# Fitting an antibody to a DUF951 protein

An arginine on a strand, flanked by a glycine and another arginine, is the landmark of this binding site. It belongs to a DUF951 domain-containing protein from Chloroflexota, and the binder facing it is an antibody Fv.

Target sequence: MQQPLHFALGDRLRMRKKHPCGSFDWEVVRIGADIGIVCERCGRRVLLPRSQVERRIKEILPRKVKTQDDFFKEE

Starting design: VH: QVQLVQSEAEVKKPGSSVKVSCKASGGTFDISTISWVRQAPGQGLEWMGGIINMFDAANYAQKFQGRVTITADKSTSTAYMELSSLRSEDTAVYYCARDSDYDRSYYFSPLDYWGQGTLVTVSS VL: DIQMTQSPSSLSASVGDRVTITCRASQSIGSDLNWYQQKPGKAPKLLIYAASKLQSGVPSRFSGSGSGTDFTLTISSLQPEDFATYYCQQSWGLPWTFGQGTKVEIK

Predicted structure:
């Protein structure tokens, strides 16, 4: 029995499929029964059921170190 | 300029199926999410389901689970919604709608582009 | 499912009136609330997203406010073209859900 994946805000996910912008990598921005992810290259934001995210992850990546530019960005 | 053009109105018998098409032009279809929303006569809007094109990931409202199939054909920029086992209660205008194109967006699923609607009439 | 309850179901108003429509979610949805306008025989049109952000091309007399469970759409000075039905819609959780609608009619 595989243990459930534990998602946290800011986790980085490498997906099995490449986004049309050329990136495989997404950041978790919402946690719940549905998982919100944002493409790290183009900013595309989508919401998927947790199980659909779990089926599509290739690997969980190390978190990014926050830069000065990231610090000044706001929603 | 993004446009969504839907297939023409249909009249169907109970128990049959309908497949409504939604052809997108302008914008980037592959990064889009397409939703299907219906509206019965004199009634409000009801989300049926949607598809995240890049993931080929369809999600459905529980009410329609098992009767609705939503697909997308990236080569023709066309989304489809098929509803089976039709009943008179399924008489409605069926809309496709698209969320915003790629941008620095922190918001989920505002449906900013809508097709013209397809009337499906189910009569015995 | 997250239920969205609008009030009132309908209202009558005159050109120039300030109109307020409310929307209540059955659970907190943060600011993931969108407002749409629909005229008879036409597809809905997005007015407000993220509770308070004005969609491009929408007149500034439209505004939205609220967070959590309680949201408001305001038309500061009603115009003839604003007589329509208005819907709120949450995008916090699947399935997306709409309010029942509020019909704004000429008095």
């Amino acid at each position: 029995m595989q243990q459930p994946l534990h998602f946290a805000l800011g986790d980085r996910l490498r997906m099995r499929k490449k986004h049309p912008c050329g990136s495989f990598d997404w950041e978790v921005v919402r946690i719940g029964a549905d998982i919100g992810i944002v493409c790290e290259r183009c900013g595309r934001r989508v919401l998927l059921p947790r199980s659909q995210v779990e089926r599509r992850i290739k690997e969980i990546l190390p978190r990014k170190v926050k830069t000065q530019d990231d610090f000044f960005k706001e929603e | 300029q993004v446009q969504l053009v839907q297939s023409e109105a249909e009249v169907k018998k109970p128990g049959s199926s309908v497949k409504v098409s939604c052809k997108a032009s302008g914008g980037t279809f592959d990064i889009s999410t397409i939703s299907w929303v219906r509206q019965a006569p004199g009634q409000g809007l009801e989300w049926m389901g949607g598809i995240i094109n890049m993931f080929d990931a369809a999600n459905y409202a529980q009410k329609f689970q098992g009767r609705v199939t939503i697909t997308a054909d990236k080569s023709t920029s066309t989304a489809y919604m098929e509803l089976s086992s039709l009943r008179s209660e399924d008489t409605a205008v069926y809309y496709c709608a698209r969320d915003s194109d790629y941008d620095r967006s922190y918001y989920f699923s505002p449906l900013d582009y809508w097709g013209q609607g397809t009337l499906v009439t189910v009569s015995s | 499912d997250i239920q969205m309850t609008q009030s009132p179901s309908s209202l009558s108003a005159s050109v120039g009136d300030r109109v307020t429509i409310t929307c209540r979610a059955s659970q907190s949805i943060g600011s993931d609330l969108n407002w749409y306008q629909q005229k008879p025989g036409k597809a809905p049109k997005l007015l407000i997203y993220a509770a308070s952000k004005l969609q491009s091309g929408v007149p500034s007399r439209f505004s939205g406010s609220g967070s959590g469970t309680d949201f408001t759409l305001t038309i500061s000075s009603l115009q003839p073209e604003d007589f329509a039905t208005y819907y709120c819609q949450q995008s916090w959780g699947l399935p997306w859900t709409f309010g029942q609608g509020t019909k704004v009619e000429i008095k």

All structures and outcomes here are computed predictions, plausible but untested by experiment. Numbering runs sequentially along each chain, without an antibody scheme. Binder residues carry VH or VL, and residues without a chain label are the target's. Each round mutates the baseline, the best design so far.

## Round 1

Problem: What happens with VH F to I at position 55, in CDR-H2, and Y to V at position 107, in CDR-H3?

Solution: The pair ranks lower, so the starting design stays. VH F55 fills a largely hydrophobic patch of M15, W26, I37 and L48, while VH Y107 only grazes R45. The mutant cannot be placed reliably, so lost aromatic packing is only a possible cause.

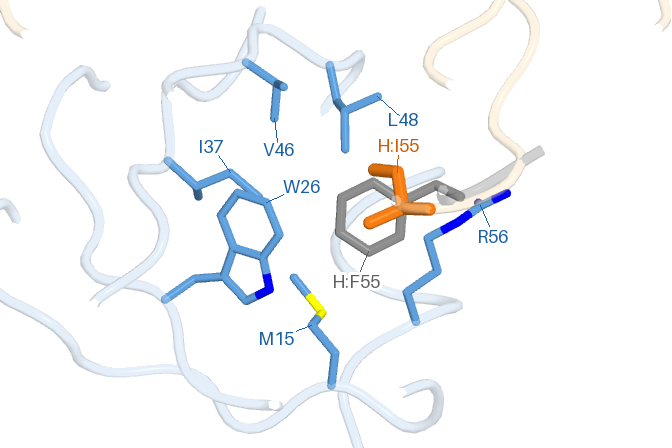
VH F to I at position 55, old side chain in gray and new in orange, with target residues including M15, W26 and L48 in blue. The close-ups each come from a single predicted structure, whose polar contacts are dashed; the text goes by what most predictions agree on, which may be fewer bonds.

## Round 2

Problem: How does the design fare with VH M to F at position 54, in CDR-H2, and Y to G at position 107?

Solution: It ranks higher and becomes the baseline. VH F54 keeps methionine's contacts with H19, P20 and W26, extends to K17 and K18, and adds a backbone hydrogen bond to K17. A flat ring plausibly suits these cyclic side chains. VH G107 still just brushes R45, though it may contribute through loop shape.

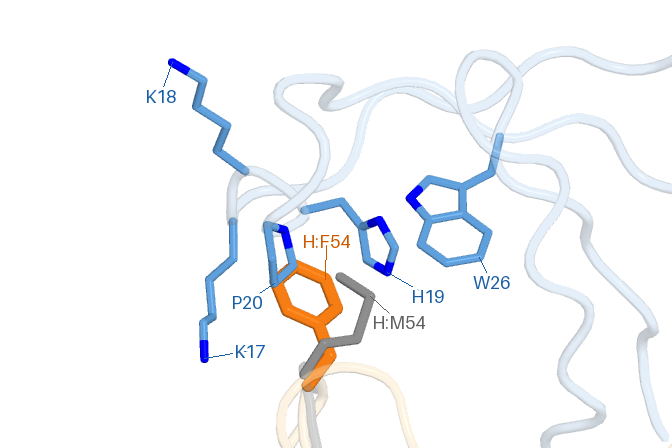
VH M to F at position 54, with target K17, K18, H19, P20 and W26.

## Round 3

Problem: What comes of VH Y to M at position 102 and G to R at position 107, both in CDR-H3?

Solution: The mutations are predicted to be harmless but bring no gain, and the baseline stands. VH M102 gives up the tyrosine's packing against C42 and G43, suggesting that contact is dispensable. VH R107, like the glycine, hardly reaches R45.

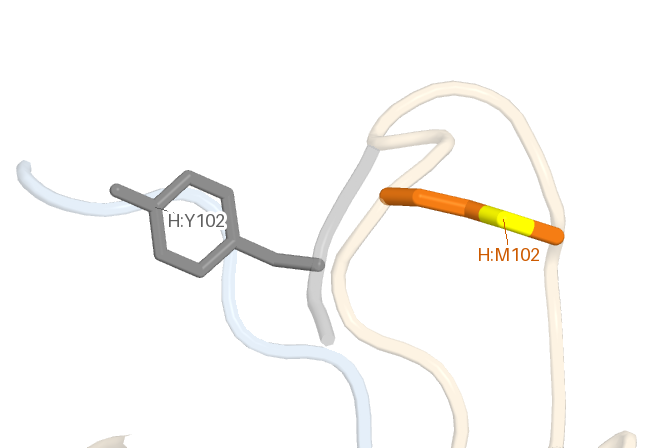
VH Y to M at position 102, with the old binder overlaid on the new pose.

## Round 4

Problem: What about VH S to L at position 109, in CDR-H3, with VL G to S at position 93, in CDR-L3?

Solution: The calculation favors the pair, and both carry forward. VH L109 now skims R45, and VL S93 stays at the fringe of D34 and L47. Nearby, VH F108 gains packing against V29. These small shifts do not clearly explain the gain.

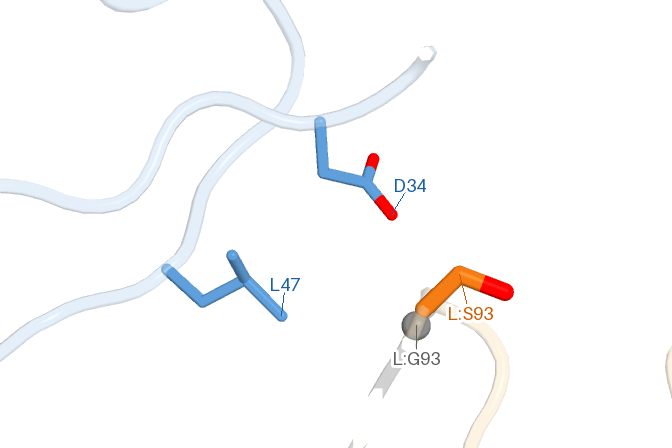
VL G to S at position 93, with target D34 and L47.

## Round 5

Problem: How do VH F to L at position 55 and VL D to E at position 32, in CDR-L1, perform?

Solution: Together they are predicted to be harmful and are dropped. VH L55 holds on to R56 but loses the ring's reach to M15, W26, I37 and V46. VL E32 preserves the salt bridge to R30. Thinner packing may be the cost in this setting, but neither mutation is tested alone.

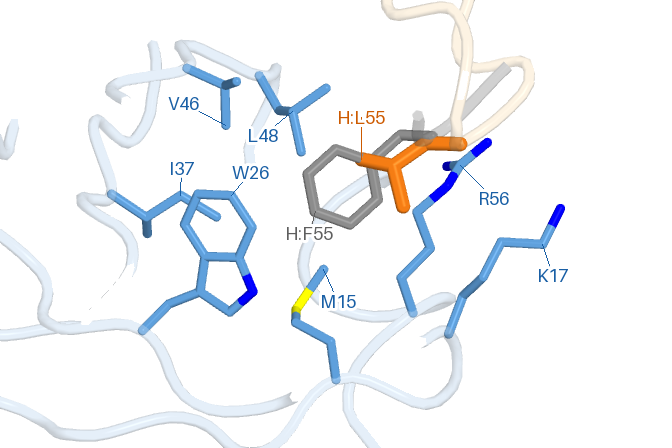
VH F to L at position 55, with target M15, W26, I37, V46 and R56.

## Round 6

Problem: In CDR-H3, what follows from VH D to S at position 99, D to E at position 101 and S to A at position 105?

Solution: This variant ranks lower, leaving the baseline unchanged. Both aspartates form salt bridges with R44, and neither replacement does, even though glutamate keeps the charge. That loss probably matters more than VH S105's faint touch on R45, which also disappears.

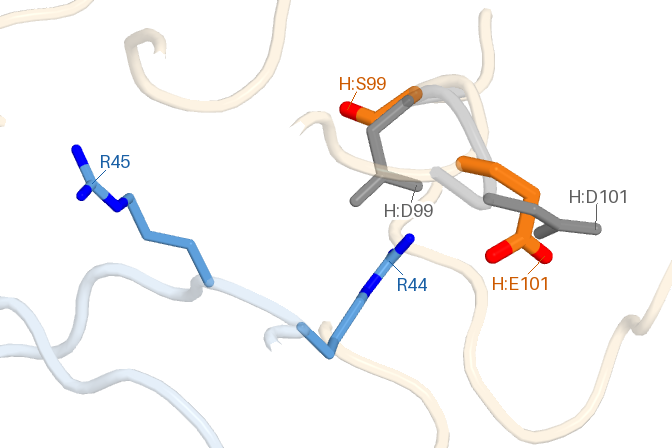
VH D to E at position 101 and D to S at position 99, with target R44 and R45.

## Round 7

Problem: What if VH T to K at position 33, in CDR-H1, joins VH F to M at position 54 and VL D to E at position 32?

Solution: The set is strongly disfavored and discarded. With no dependable pose, the new contacts are unknown. VH T33 lies beside V46, where lysine could bring positive charge near R44, and methionine removes the ring that covers K17 through P20. Either might hurt.

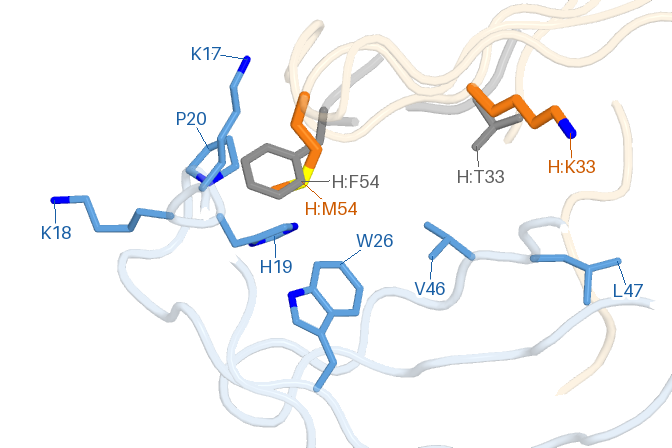
VH F to M at position 54 and T to K at position 33, with target H19, P20, W26 and V46.

## Round 8

Problem: What is the effect of VH I to D at position 31, in CDR-H1, and D to A at position 112, in CDR-H3?

Solution: The combination is predicted to be helpful and sets a new baseline. Like isoleucine, VH D31 rests against H19 and P20, but it also hydrogen-bonds to H19 and forms a salt bridge with R44. An acid seems well matched to this basic corner. VH position 112 has no lasting target contact before or after.

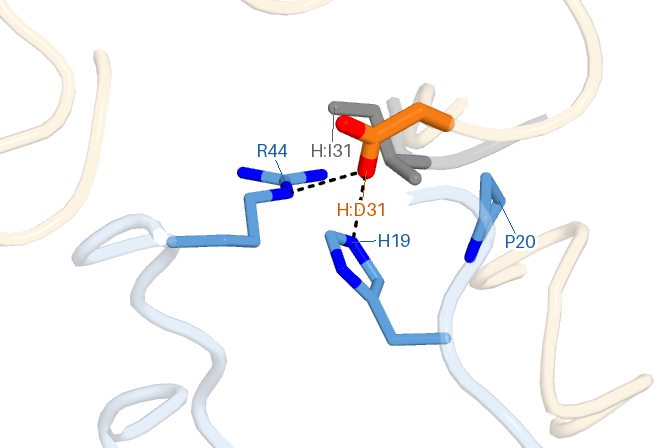
VH I to D at position 31, with target H19, P20 and R44.

## Round 9

Problem: How does the interface take VH D to Y at position 31, F to W at position 55 and A to L at position 57?

Solution: The design ranks lower and is set aside. VH Y31 reaches C21 and C42, VH W55 adds K17, and VH L57 settles against L48, Q52 and R56. However, the salt bridge from VH D31 to R44 and the backbone hydrogen bond from VH F55 to R56 vanish. Extra bulk apparently fails to repay those polar losses.

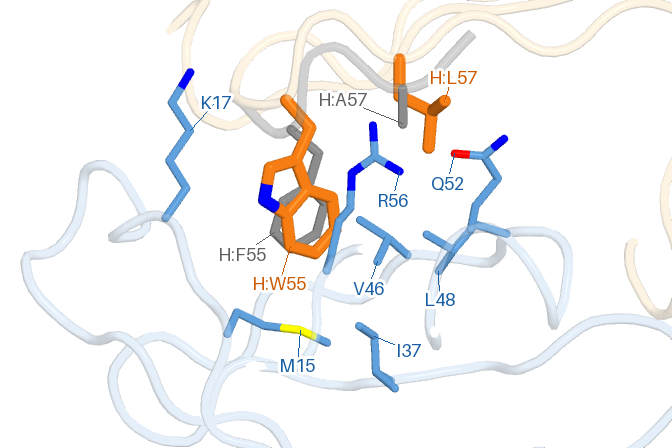
VH F to W at position 55 and A to L at position 57, with target M15, K17, L48, Q52 and R56.

## Round 10

Problem: Where do VH N to V at position 53, F to L at position 55 and S to L at position 105 leave the design?

Solution: It is favored by the calculation, and all three are kept. VH L55 retains L48 and R56 while giving up M15, W26 and I37. Neither VH V53 nor VH L105 steadily touches the target, but VH R104 gains packing against G43 and a backbone hydrogen bond to R45. Since VH L55 also appears in the lower-ranked round 5 variant, its companions and surroundings probably make the difference.

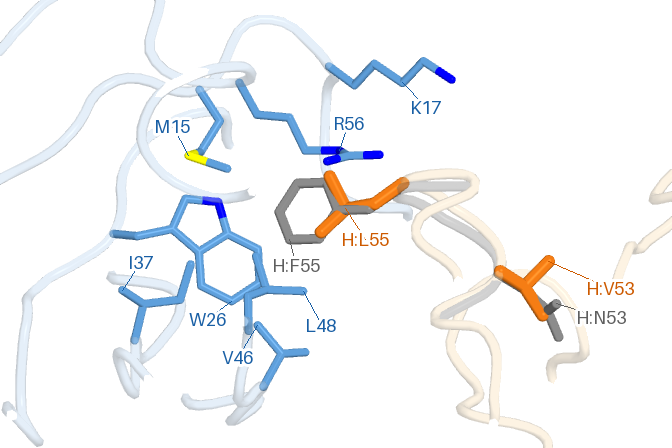
VH F to L at position 55 and N to V at position 53, with target M15, W26, L48 and R56.

## Round 11

Problem: What results from VH F to L at position 54 and VL L to F at position 94, in CDR-L3?

Solution: The pair ranks far lower, and the baseline holds. VH F54 lies against K18, H19, P20 and W26, while VL L94 fits against D34, L47 and P49. No trustworthy pose emerges for the mutant. Losing the first ring, or crowding in the second, could be responsible.

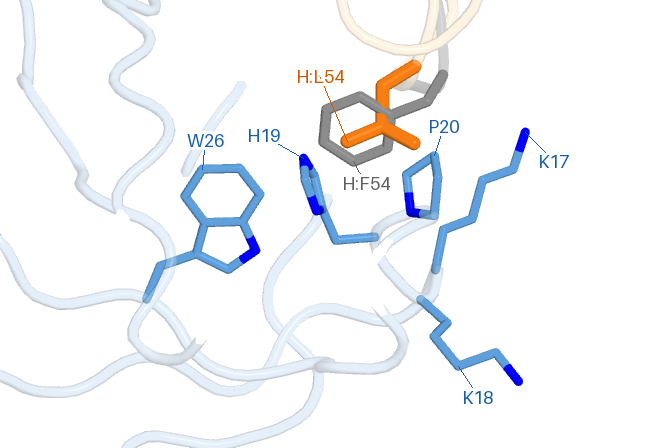
VH F to L at position 54, with target K17, K18, H19, P20 and W26.

## Round 12

Problem: How about VH D to L at position 30 and S to D at position 32, in CDR-H1, plus D to L at position 99?

Solution: These are predicted to be very harmful, and none is kept. VH L30 gains packing against P20, but VH D31 loses its own against H19 and P20. VH L99 cannot form the salt bridge to R44, and VH D32 does not take over, suggesting that an acid's placement matters.

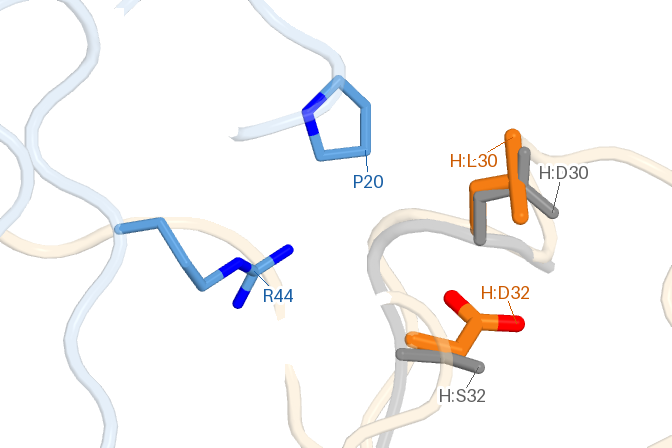
VH D to L at position 30 and S to D at position 32, with target P20 and R44.

## Round 13

Problem: What do VH D to S at position 30, Y to D at position 102 and P to F at position 110, in CDR-H1 and CDR-H3, do?

Solution: They rank higher together and enter the baseline. VH S30 grazes P20 as the aspartate does, and the other two positions stay out of steady contact. Elsewhere, VH D31 gains a backbone hydrogen bond to R44 and VH L55 reaches M15, while VH T33 and VH R104 lose contacts. The benefit may be indirect, as these contacts offer no clear explanation.

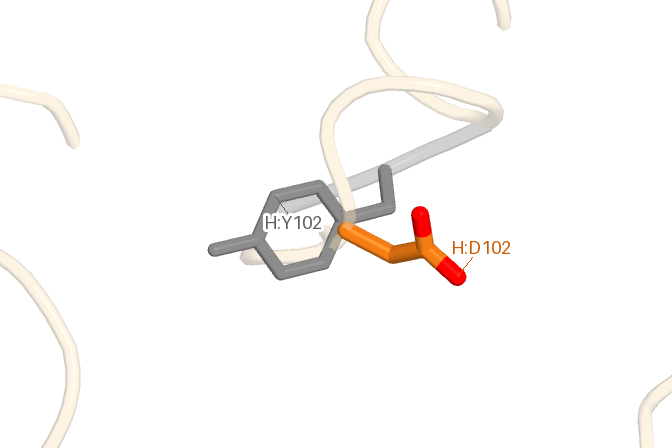
VH Y to D at position 102, with no target residue close enough to show.

## Round 14

Problem: Within CDR-H2, what happens with VH I to T at position 52 and A to Y at position 57?

Solution: The calculation strongly disfavors the pair, so the baseline remains. VH I52 packs against V46 and L48, which the smaller, polar threonine scarcely meets. VH Y57 gains L48, P49 and Q52, but VH A58 loses its backbone hydrogen bond to Q52. Lost hydrophobic contact and a nudged loop may both contribute.

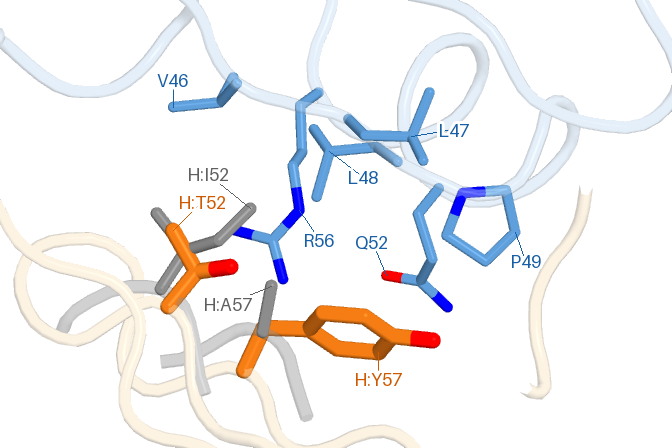
VH A to Y at position 57 and I to T at position 52, with target V46, L48, P49 and Q52.

## Round 15

Problem: How does the design respond to VH L to F at position 55, L to P at position 105 and L to I at position 109?

Solution: It ranks far lower, and the mutations are dropped. VH F55 regains W26 and I37, but VH I109 keeps only R45, where leucine also meets L47. VH position 105 stays off the target, yet neighboring VH Y106 loses its backbone pairing with R45. Proline or the beta-branched isoleucine may distort CDR-H3.

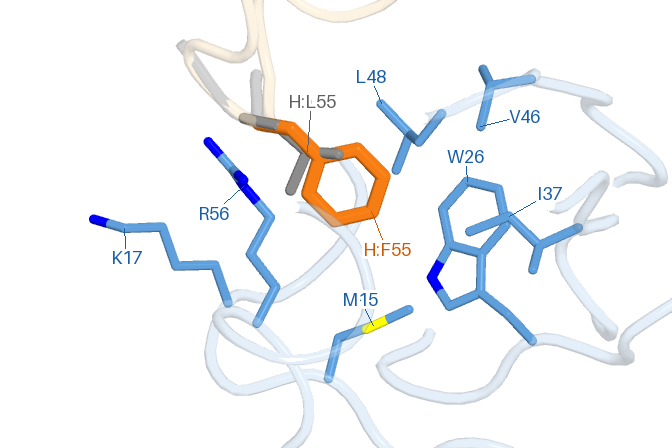
VH L to F at position 55, with target M15, W26, I37, L48 and R56.

## What this target wants

The best design is the one from round 13, which ranks far higher than the start and has a confidently predicted interface.

Final design: VH: QVQLVQSEAEVKKPGSSVKVSCKASGGTFSDSTISWVRQAPGQGLEWMGGIIVFLDAANYAQKFQGRVTITADKSTSTAYMELSSLRSEDTAVYYCARDSDDDRLYGFLFLAYWGQGTLVTVSS VL: DIQMTQSPSSLSASVGDRVTITCRASQSIGSDLNWYQQKPGKAPKLLIYAASKLQSGVPSRFSGSGSGTDFTLTISSLQPEDFATYYCQQSWSLPWTFGQGTKVEIK

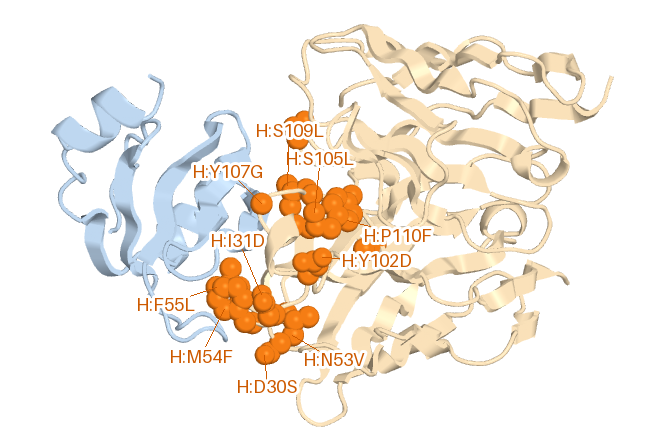
The final complex, with the target in pale blue, the binder in pale orange and side chains that differ from the start as orange spheres.

The predictions favor well-placed acids around R44, supplied by VH D31 and VH D99. They also favor an aromatic ring at VH position 54, against H19, P20 and W26, and aliphatic side chains along the stretch from R45 to P49: VH I52, VH L109 and VL L94. VH position 55 is hydrophobic throughout, but the choice between phenylalanine and leucine appears to depend on context. Backbone hydrogen bonds from VH Y106 to R45 and VH A58 to Q52 complete the modelled fit.

The calculation disfavors variants that strip acids from around R44, put lysine at VH position 33 or proline at VH position 105, or enlarge VH A57 or VL L94. Because mutations arrive in groups, each of these preferences is an inference. Overall, keeping charge pairs and backbone bonds intact seems to count for more than adding bulk.